# Designing a minibinder for myo-inositol-1(or 4)-monophosphatase

The target is myo-inositol-1(or 4)-monophosphatase.

Target sequence: MRHALPPDSPAEEASEDARPLLWPVDAAPGPGLSGLWLGNLAAAEEAQALQGAGITTTLNLAMNLNPGPLALPEGGHVRRHQIGLLDGPGNAPQLLAAAVLLIDGLASCYTPPKPHYPPHQPGGLLVHCRGGRSRSVTVLALWLHLRRSARFPTLEAALAHLRQLRALPDSYPLPPMLALARQALDAGGLRP

Starting binder: MTKDEIIEAAIELLEEIADDNIDARFFAMRLRGYRANGGKSPEEFERLIRAARRVLDADEARR

Every structure and outcome described here is computed by a model, and none is measured in an experiment.

## Helix 3 and the far end of helix 2

What happens if we edit the binder from F to I at position 45?

Result: Predicted affinity decreases, and the starting binder remains the working design. Its F45, in helix 3, has no lasting contact with the target, yet the mutant cannot be placed reliably. The contacts do not explain this, though the ring may support the binder's own fold.

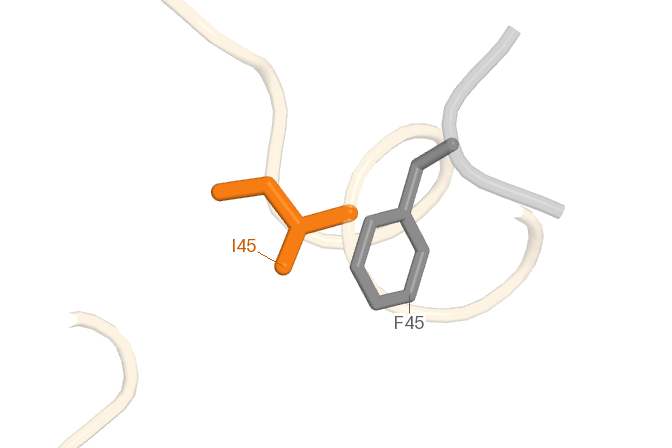
F to I at position 45, with the old side chain gray and the new one orange; target residues, blue in close-ups, are too distant to appear here. These views use one predicted model apiece and draw its polar contacts as dashes; only those that persist from model to model count as bonds in the text.

What about reversing a charge in helix 2, with R to E at position 35?

Result: The edit lowers predicted affinity and is dropped. The binder's R35 only grazes target G52, but with glutamate the binding arrangement becomes uncertain. A negative charge may be unwelcome near the target's backbone oxygens.

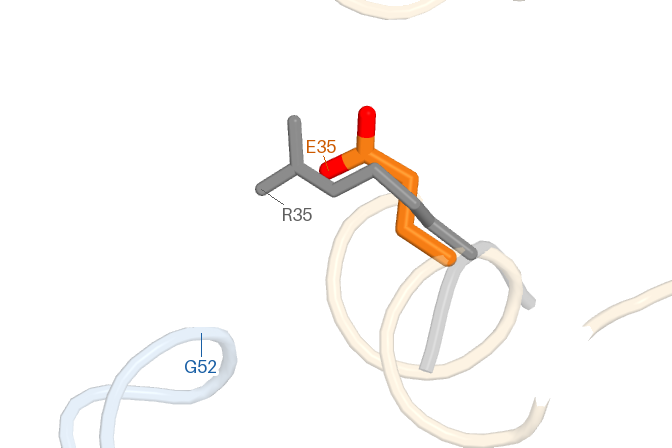
R to E at position 35, overlaid on the working design's pose beside target G52.

How does the binder fare with A to N at position 36 together with K to R at position 40?

Result: Predicted affinity increases, and this mutant becomes the working design. Where binder A36 brushed target P20 and L22, N36 hydrogen-bonds to the P20 backbone and rests against L22. Its neighbor N37 gains a backbone hydrogen bond to target R19, while binder R25 loses its packing against target A28.

In the binder's loop, position 40 still holds a positive charge near target R19. The new bonds suggest that the asparagine helps, but neither edit is tested alone.

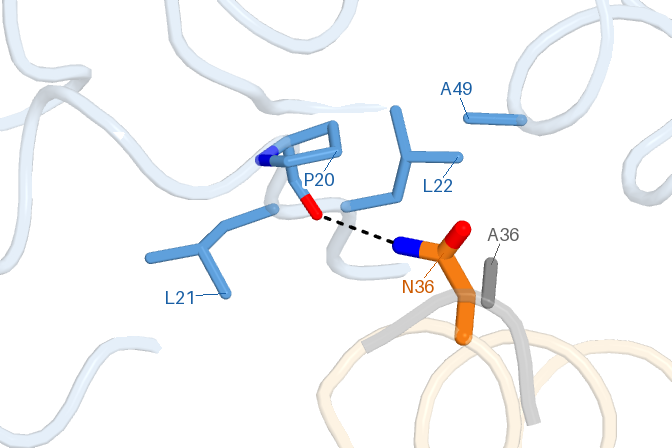
A to N at position 36, with target P20, L21, L22 and A49.

## Along the contact face of helix 2

Suppose we make the middle of helix 2 more polar: what does M to N at position 29 do?

Result: Predicted affinity decreases sharply, so methionine stays. The binder's M29 lies against target P24, D26, A27 and W37, whereas the mutant finds no dependable position. Asparagine is probably too short and polar to cover this largely nonpolar patch.

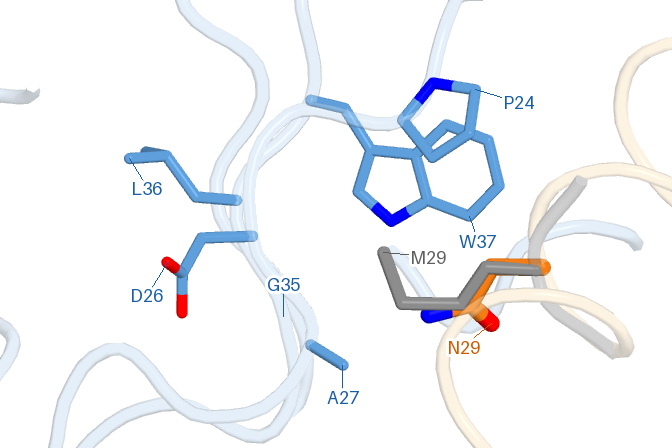
M to N at position 29, overlaid on the working design's pose among target P24, D26, A27, G35, L36 and W37.

What if two side chains shrink, through R to S at position 30 and N to G at position 36?

Result: There is a large decrease in predicted affinity, and neither edit is kept. In the working design, R30 leans on target P24, while N36 bonds to target P20 and touches L22. The mutant yields no trustworthy complex. Serine has little reach, and glycine removes the amide and can loosen a helix, so either could be responsible.

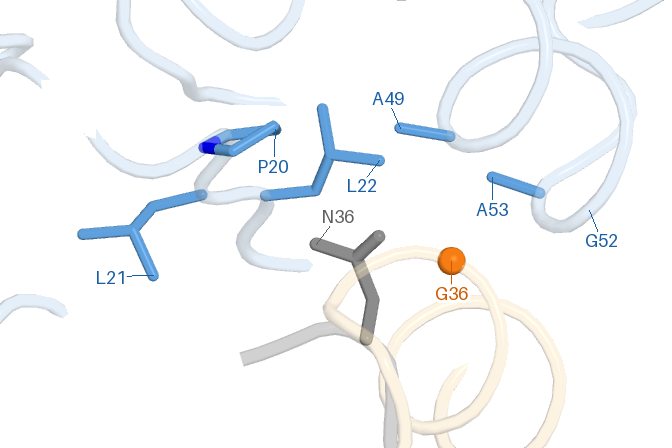
N to G at position 36, with target P20, L21, L22, A49, G52 and A53.

Does an aromatic ring make a difference, as in R to F at position 35?

Result: Predicted affinity is essentially unchanged, and the working design keeps R35. Its faint touch on target G52 gives way to no persistent contact. Arginine thus seems dispensable at this stage, which suggests that the earlier glutamate suffers from the charge it brings.

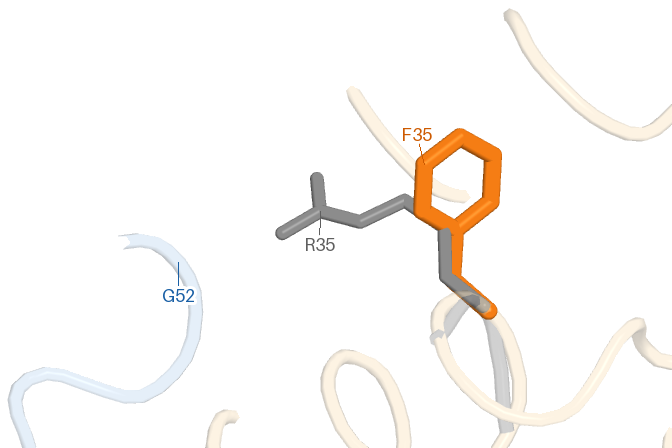
R to F at position 35, near target G52.

What follows from trading an amide for a similarly sized hydrocarbon, N to L at position 37?

Result: Predicted affinity decreases greatly, and the edit is discarded. The binder's N37 makes a backbone hydrogen bond to target R19, sits against L21 and bonds to the backbone of L22. With leucine, the model cannot settle on a placement. Leucine's side chain cannot form hydrogen bonds, so polar pairing probably matters more here than bulk.

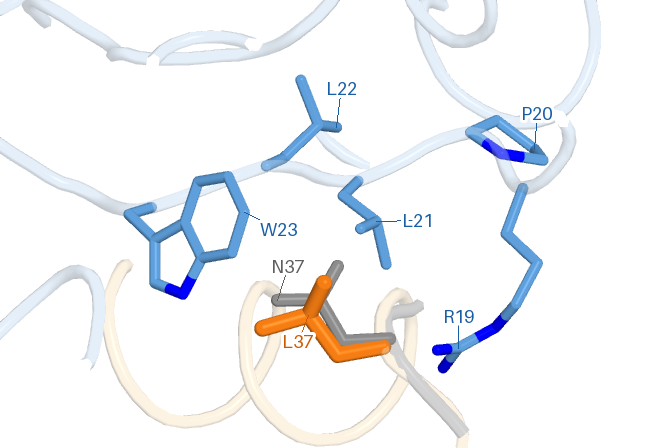
N to L at position 37, superimposed on the working design's pose beside target R19 through W23.

How about M to Y at position 29 combined with R to V at position 30?

Result: The pair brings a steep decrease in predicted affinity and is set aside. Both original residues touch target P24, with binder M29 also reaching D26, A27 and W37, and the mutant has no convincing fit. A rigid tyrosine ring may crowd that patch, and valine is a poor helix former, but their effects cannot be separated.

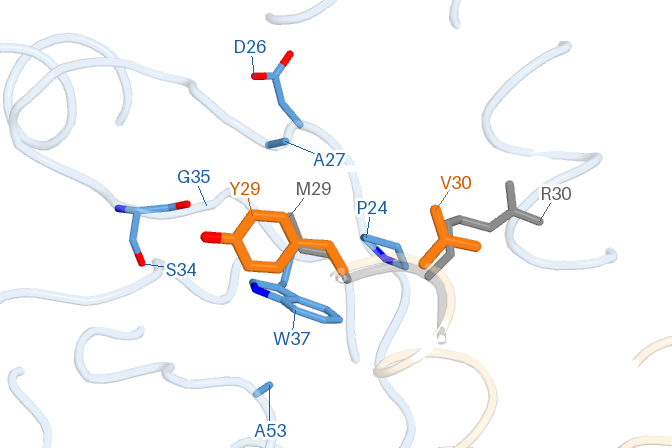
M to Y at position 29 and R to V at position 30, overlaid on the working design's pose near target residues including P24, D26, A27 and W37.

Does moving a side-chain branch matter, with I to L at position 22?

Result: Predicted affinity holds about level, and I22 stays. This binder residue, early in helix 2, nestles against target A27 and A28, which leucine only skims. Looser contact costs little, so close packing here is probably a minor contributor.

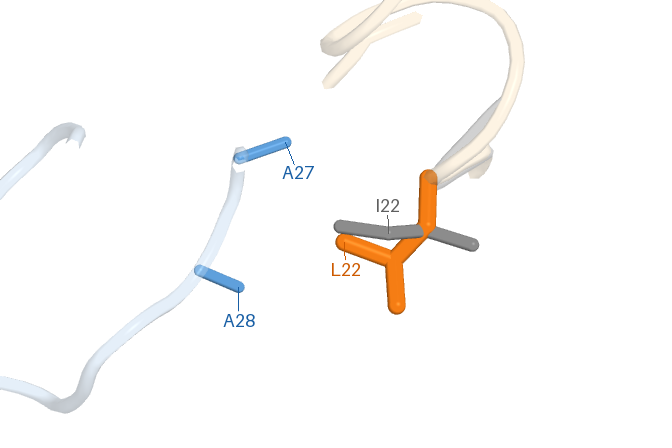
I to L at position 22, beside target A27 and A28.

What do you expect from R to I at position 30 plus N to H at position 37?

Result: Predicted affinity decreases by a wide margin, leaving the working design as it is. Its R30 contacts target P24 and its N37 engages target R19, L21 and L22, while the mutant's placement is unresolved. Histidine can form hydrogen bonds, though perhaps not with the geometry of asparagine. The isoleucine may also contribute.

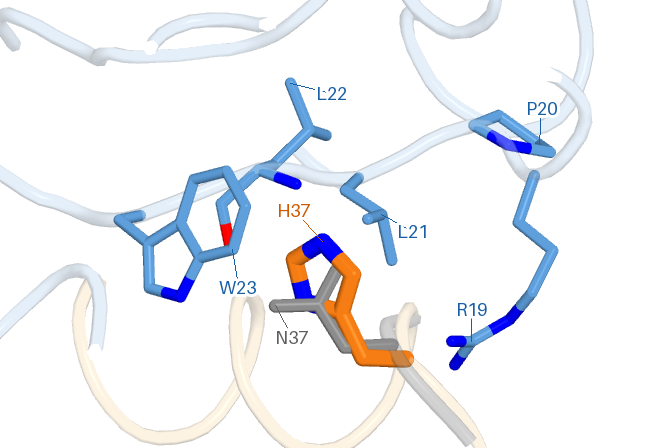
N to H at position 37, laid over the working design's pose with target R19 through W23.

And what does a small hydroxyl side chain do, with M to S at position 29?

Result: A large decrease in predicted affinity rules this mutant out. No reliable complex emerges, and serine seems unlikely to span the target surface from P24 to W37 as methionine does. As with asparagine, the likely cost is lost nonpolar contact.

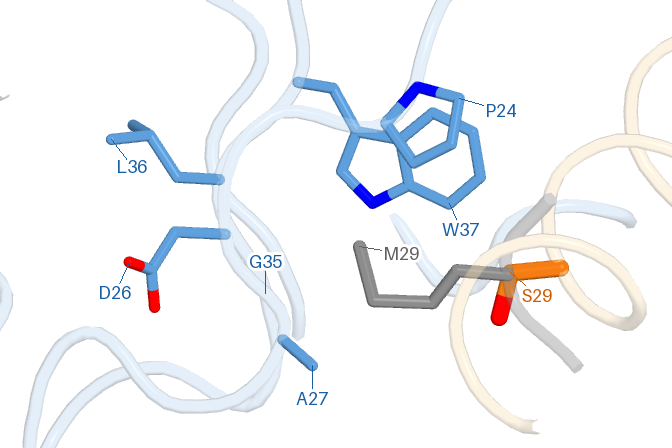
M to S at position 29, set on the working design's pose with target P24, D26, A27, G35, L36 and W37.

## Around the target strand at P24 to D26

What if the charge stays and the shape changes, with R to K at position 30?

Result: This edit increases predicted affinity and joins the working design. Lysine rests on target P24 just as arginine does. The visible gain lies elsewhere, as binder R35 now hydrogen-bonds to the backbone of target G52. The helix may sit a little differently, but the contacts at position 30 do not themselves explain the increase.

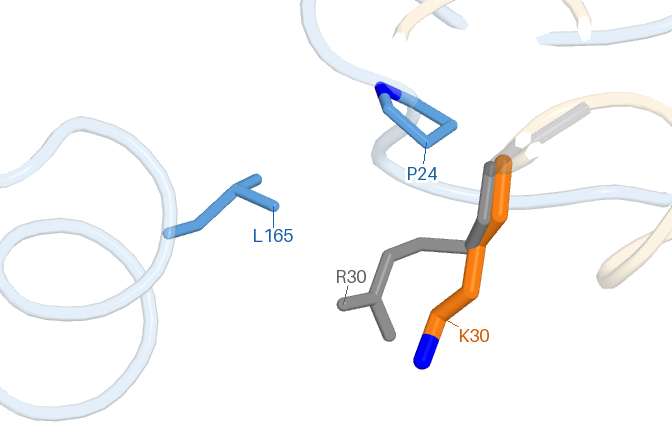
R to K at position 30, with target P24 and L165.

How does a larger ring fare, with F to W at position 26?

Result: Predicted affinity increases, and tryptophan is carried forward. The binder's F26 covers target P24 and A27, whereas W26 lies along V25, D26 and A27. Binder R25 also regains its contact with target A28, and binder R32 now presses against target A53. The broader ring plausibly follows the end of the strand more fully.

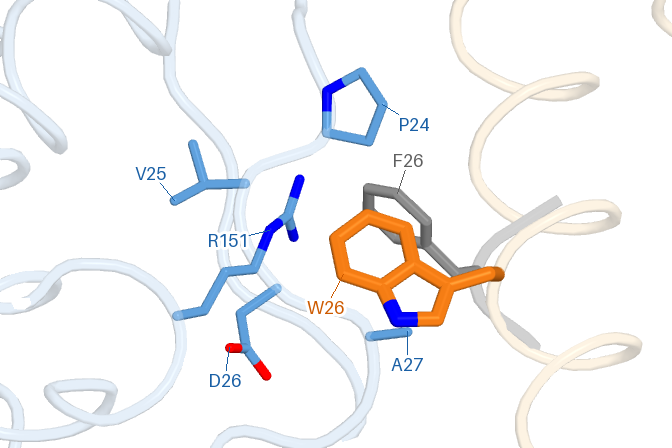
F to W at position 26, with target P24, V25, D26, A27 and R151.

What comes of W to Y at position 26 alongside I to Y at position 49?

Result: Together they decrease predicted affinity sharply, and both are dropped. The binder's W26 covers target V25 to A27, while its I49, in helix 3, has no consistent target contact. How the mutant would sit is unclear. The smaller ring at 26 may lose coverage, or the bulkier residue at 49 may disturb the fold.

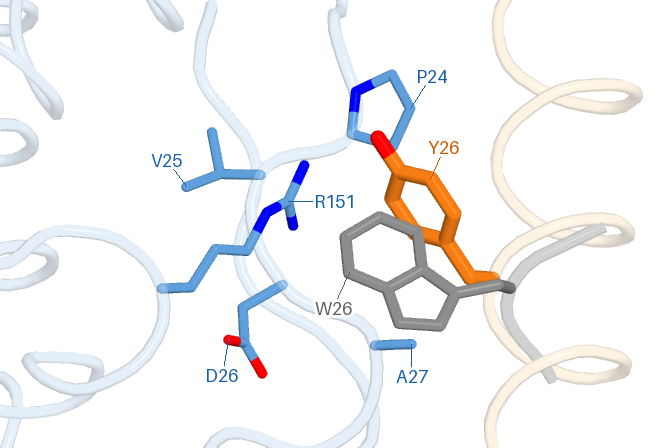
W to Y at position 26, with target P24, V25, D26, A27 and R151.

What happens when one nonpolar side chain replaces another, with M to L at position 29?

Result: Predicted affinity decreases steeply, and methionine is retained. In the working design, M29 now touches target P24, D26, A27, G35, L36 and W37, but the leucine mutant cannot be positioned with any certainty. Taken with asparagine and serine, this suggests that the site needs methionine's long, flexible, unbranched shape as well as its nonpolar character.

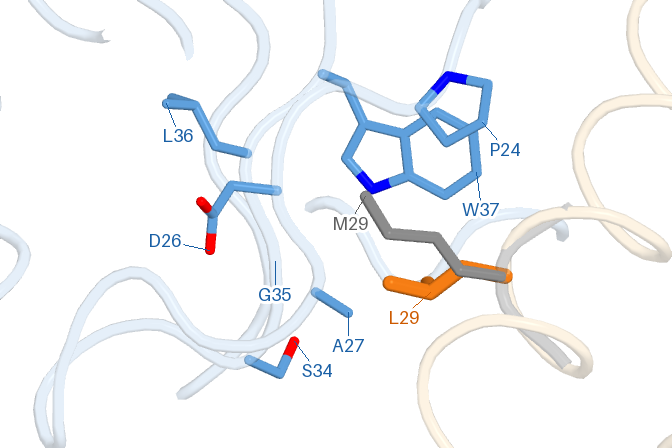
M to L at position 29, overlaid on the working design's pose with target P24, D26, A27 and S34 through W37.

## The interface as a whole

The best design carries F to W at position 26, R to K at position 30, A to N at position 36 and K to R at position 40. Its predicted affinity is far above that of the starting binder, and its interface is modelled with confidence.

Final binder: MTKDEIIEAAIELLEEIADDNIDARWFAMKLRGYRNNGGRSPEEFERLIRAARRVLDADEARR

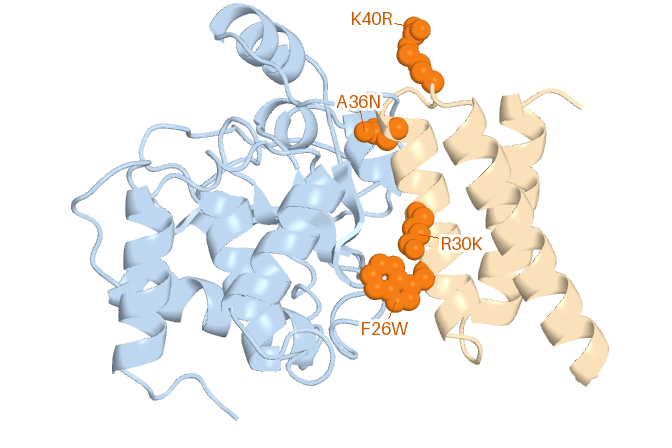
The final complex, with the target pale blue, the binder pale orange and the side chains that differ from the start as orange spheres.

So what does this target want? The predictions favor a binder helix that combines nonpolar packing with hydrogen bonds to the target's backbone. For packing, they favor methionine at 29, reaching from target P24 to W37, and tryptophan at 26, lying along target V25 to A27. Lysine is preferred to arginine at 30, although it is not among the final design's main contacts.

Around that center, the modelled interface uses asparagines at 36 and 37 to hold target R19 to L22. Binder R25 bonds to the backbone of target A27 and S34, and binder R32 and R35 bond to that of target G52, although positions 25 and 32 are never varied.

The predictions argue against short polar side chains or leucine at 29, leucine at 37, glutamate at 35 and, even away from the interface, isoleucine at 45. Edits that fare poorly only in pairs, such as glycine at 36 or histidine at 37, deserve caution, but their individual costs remain unknown.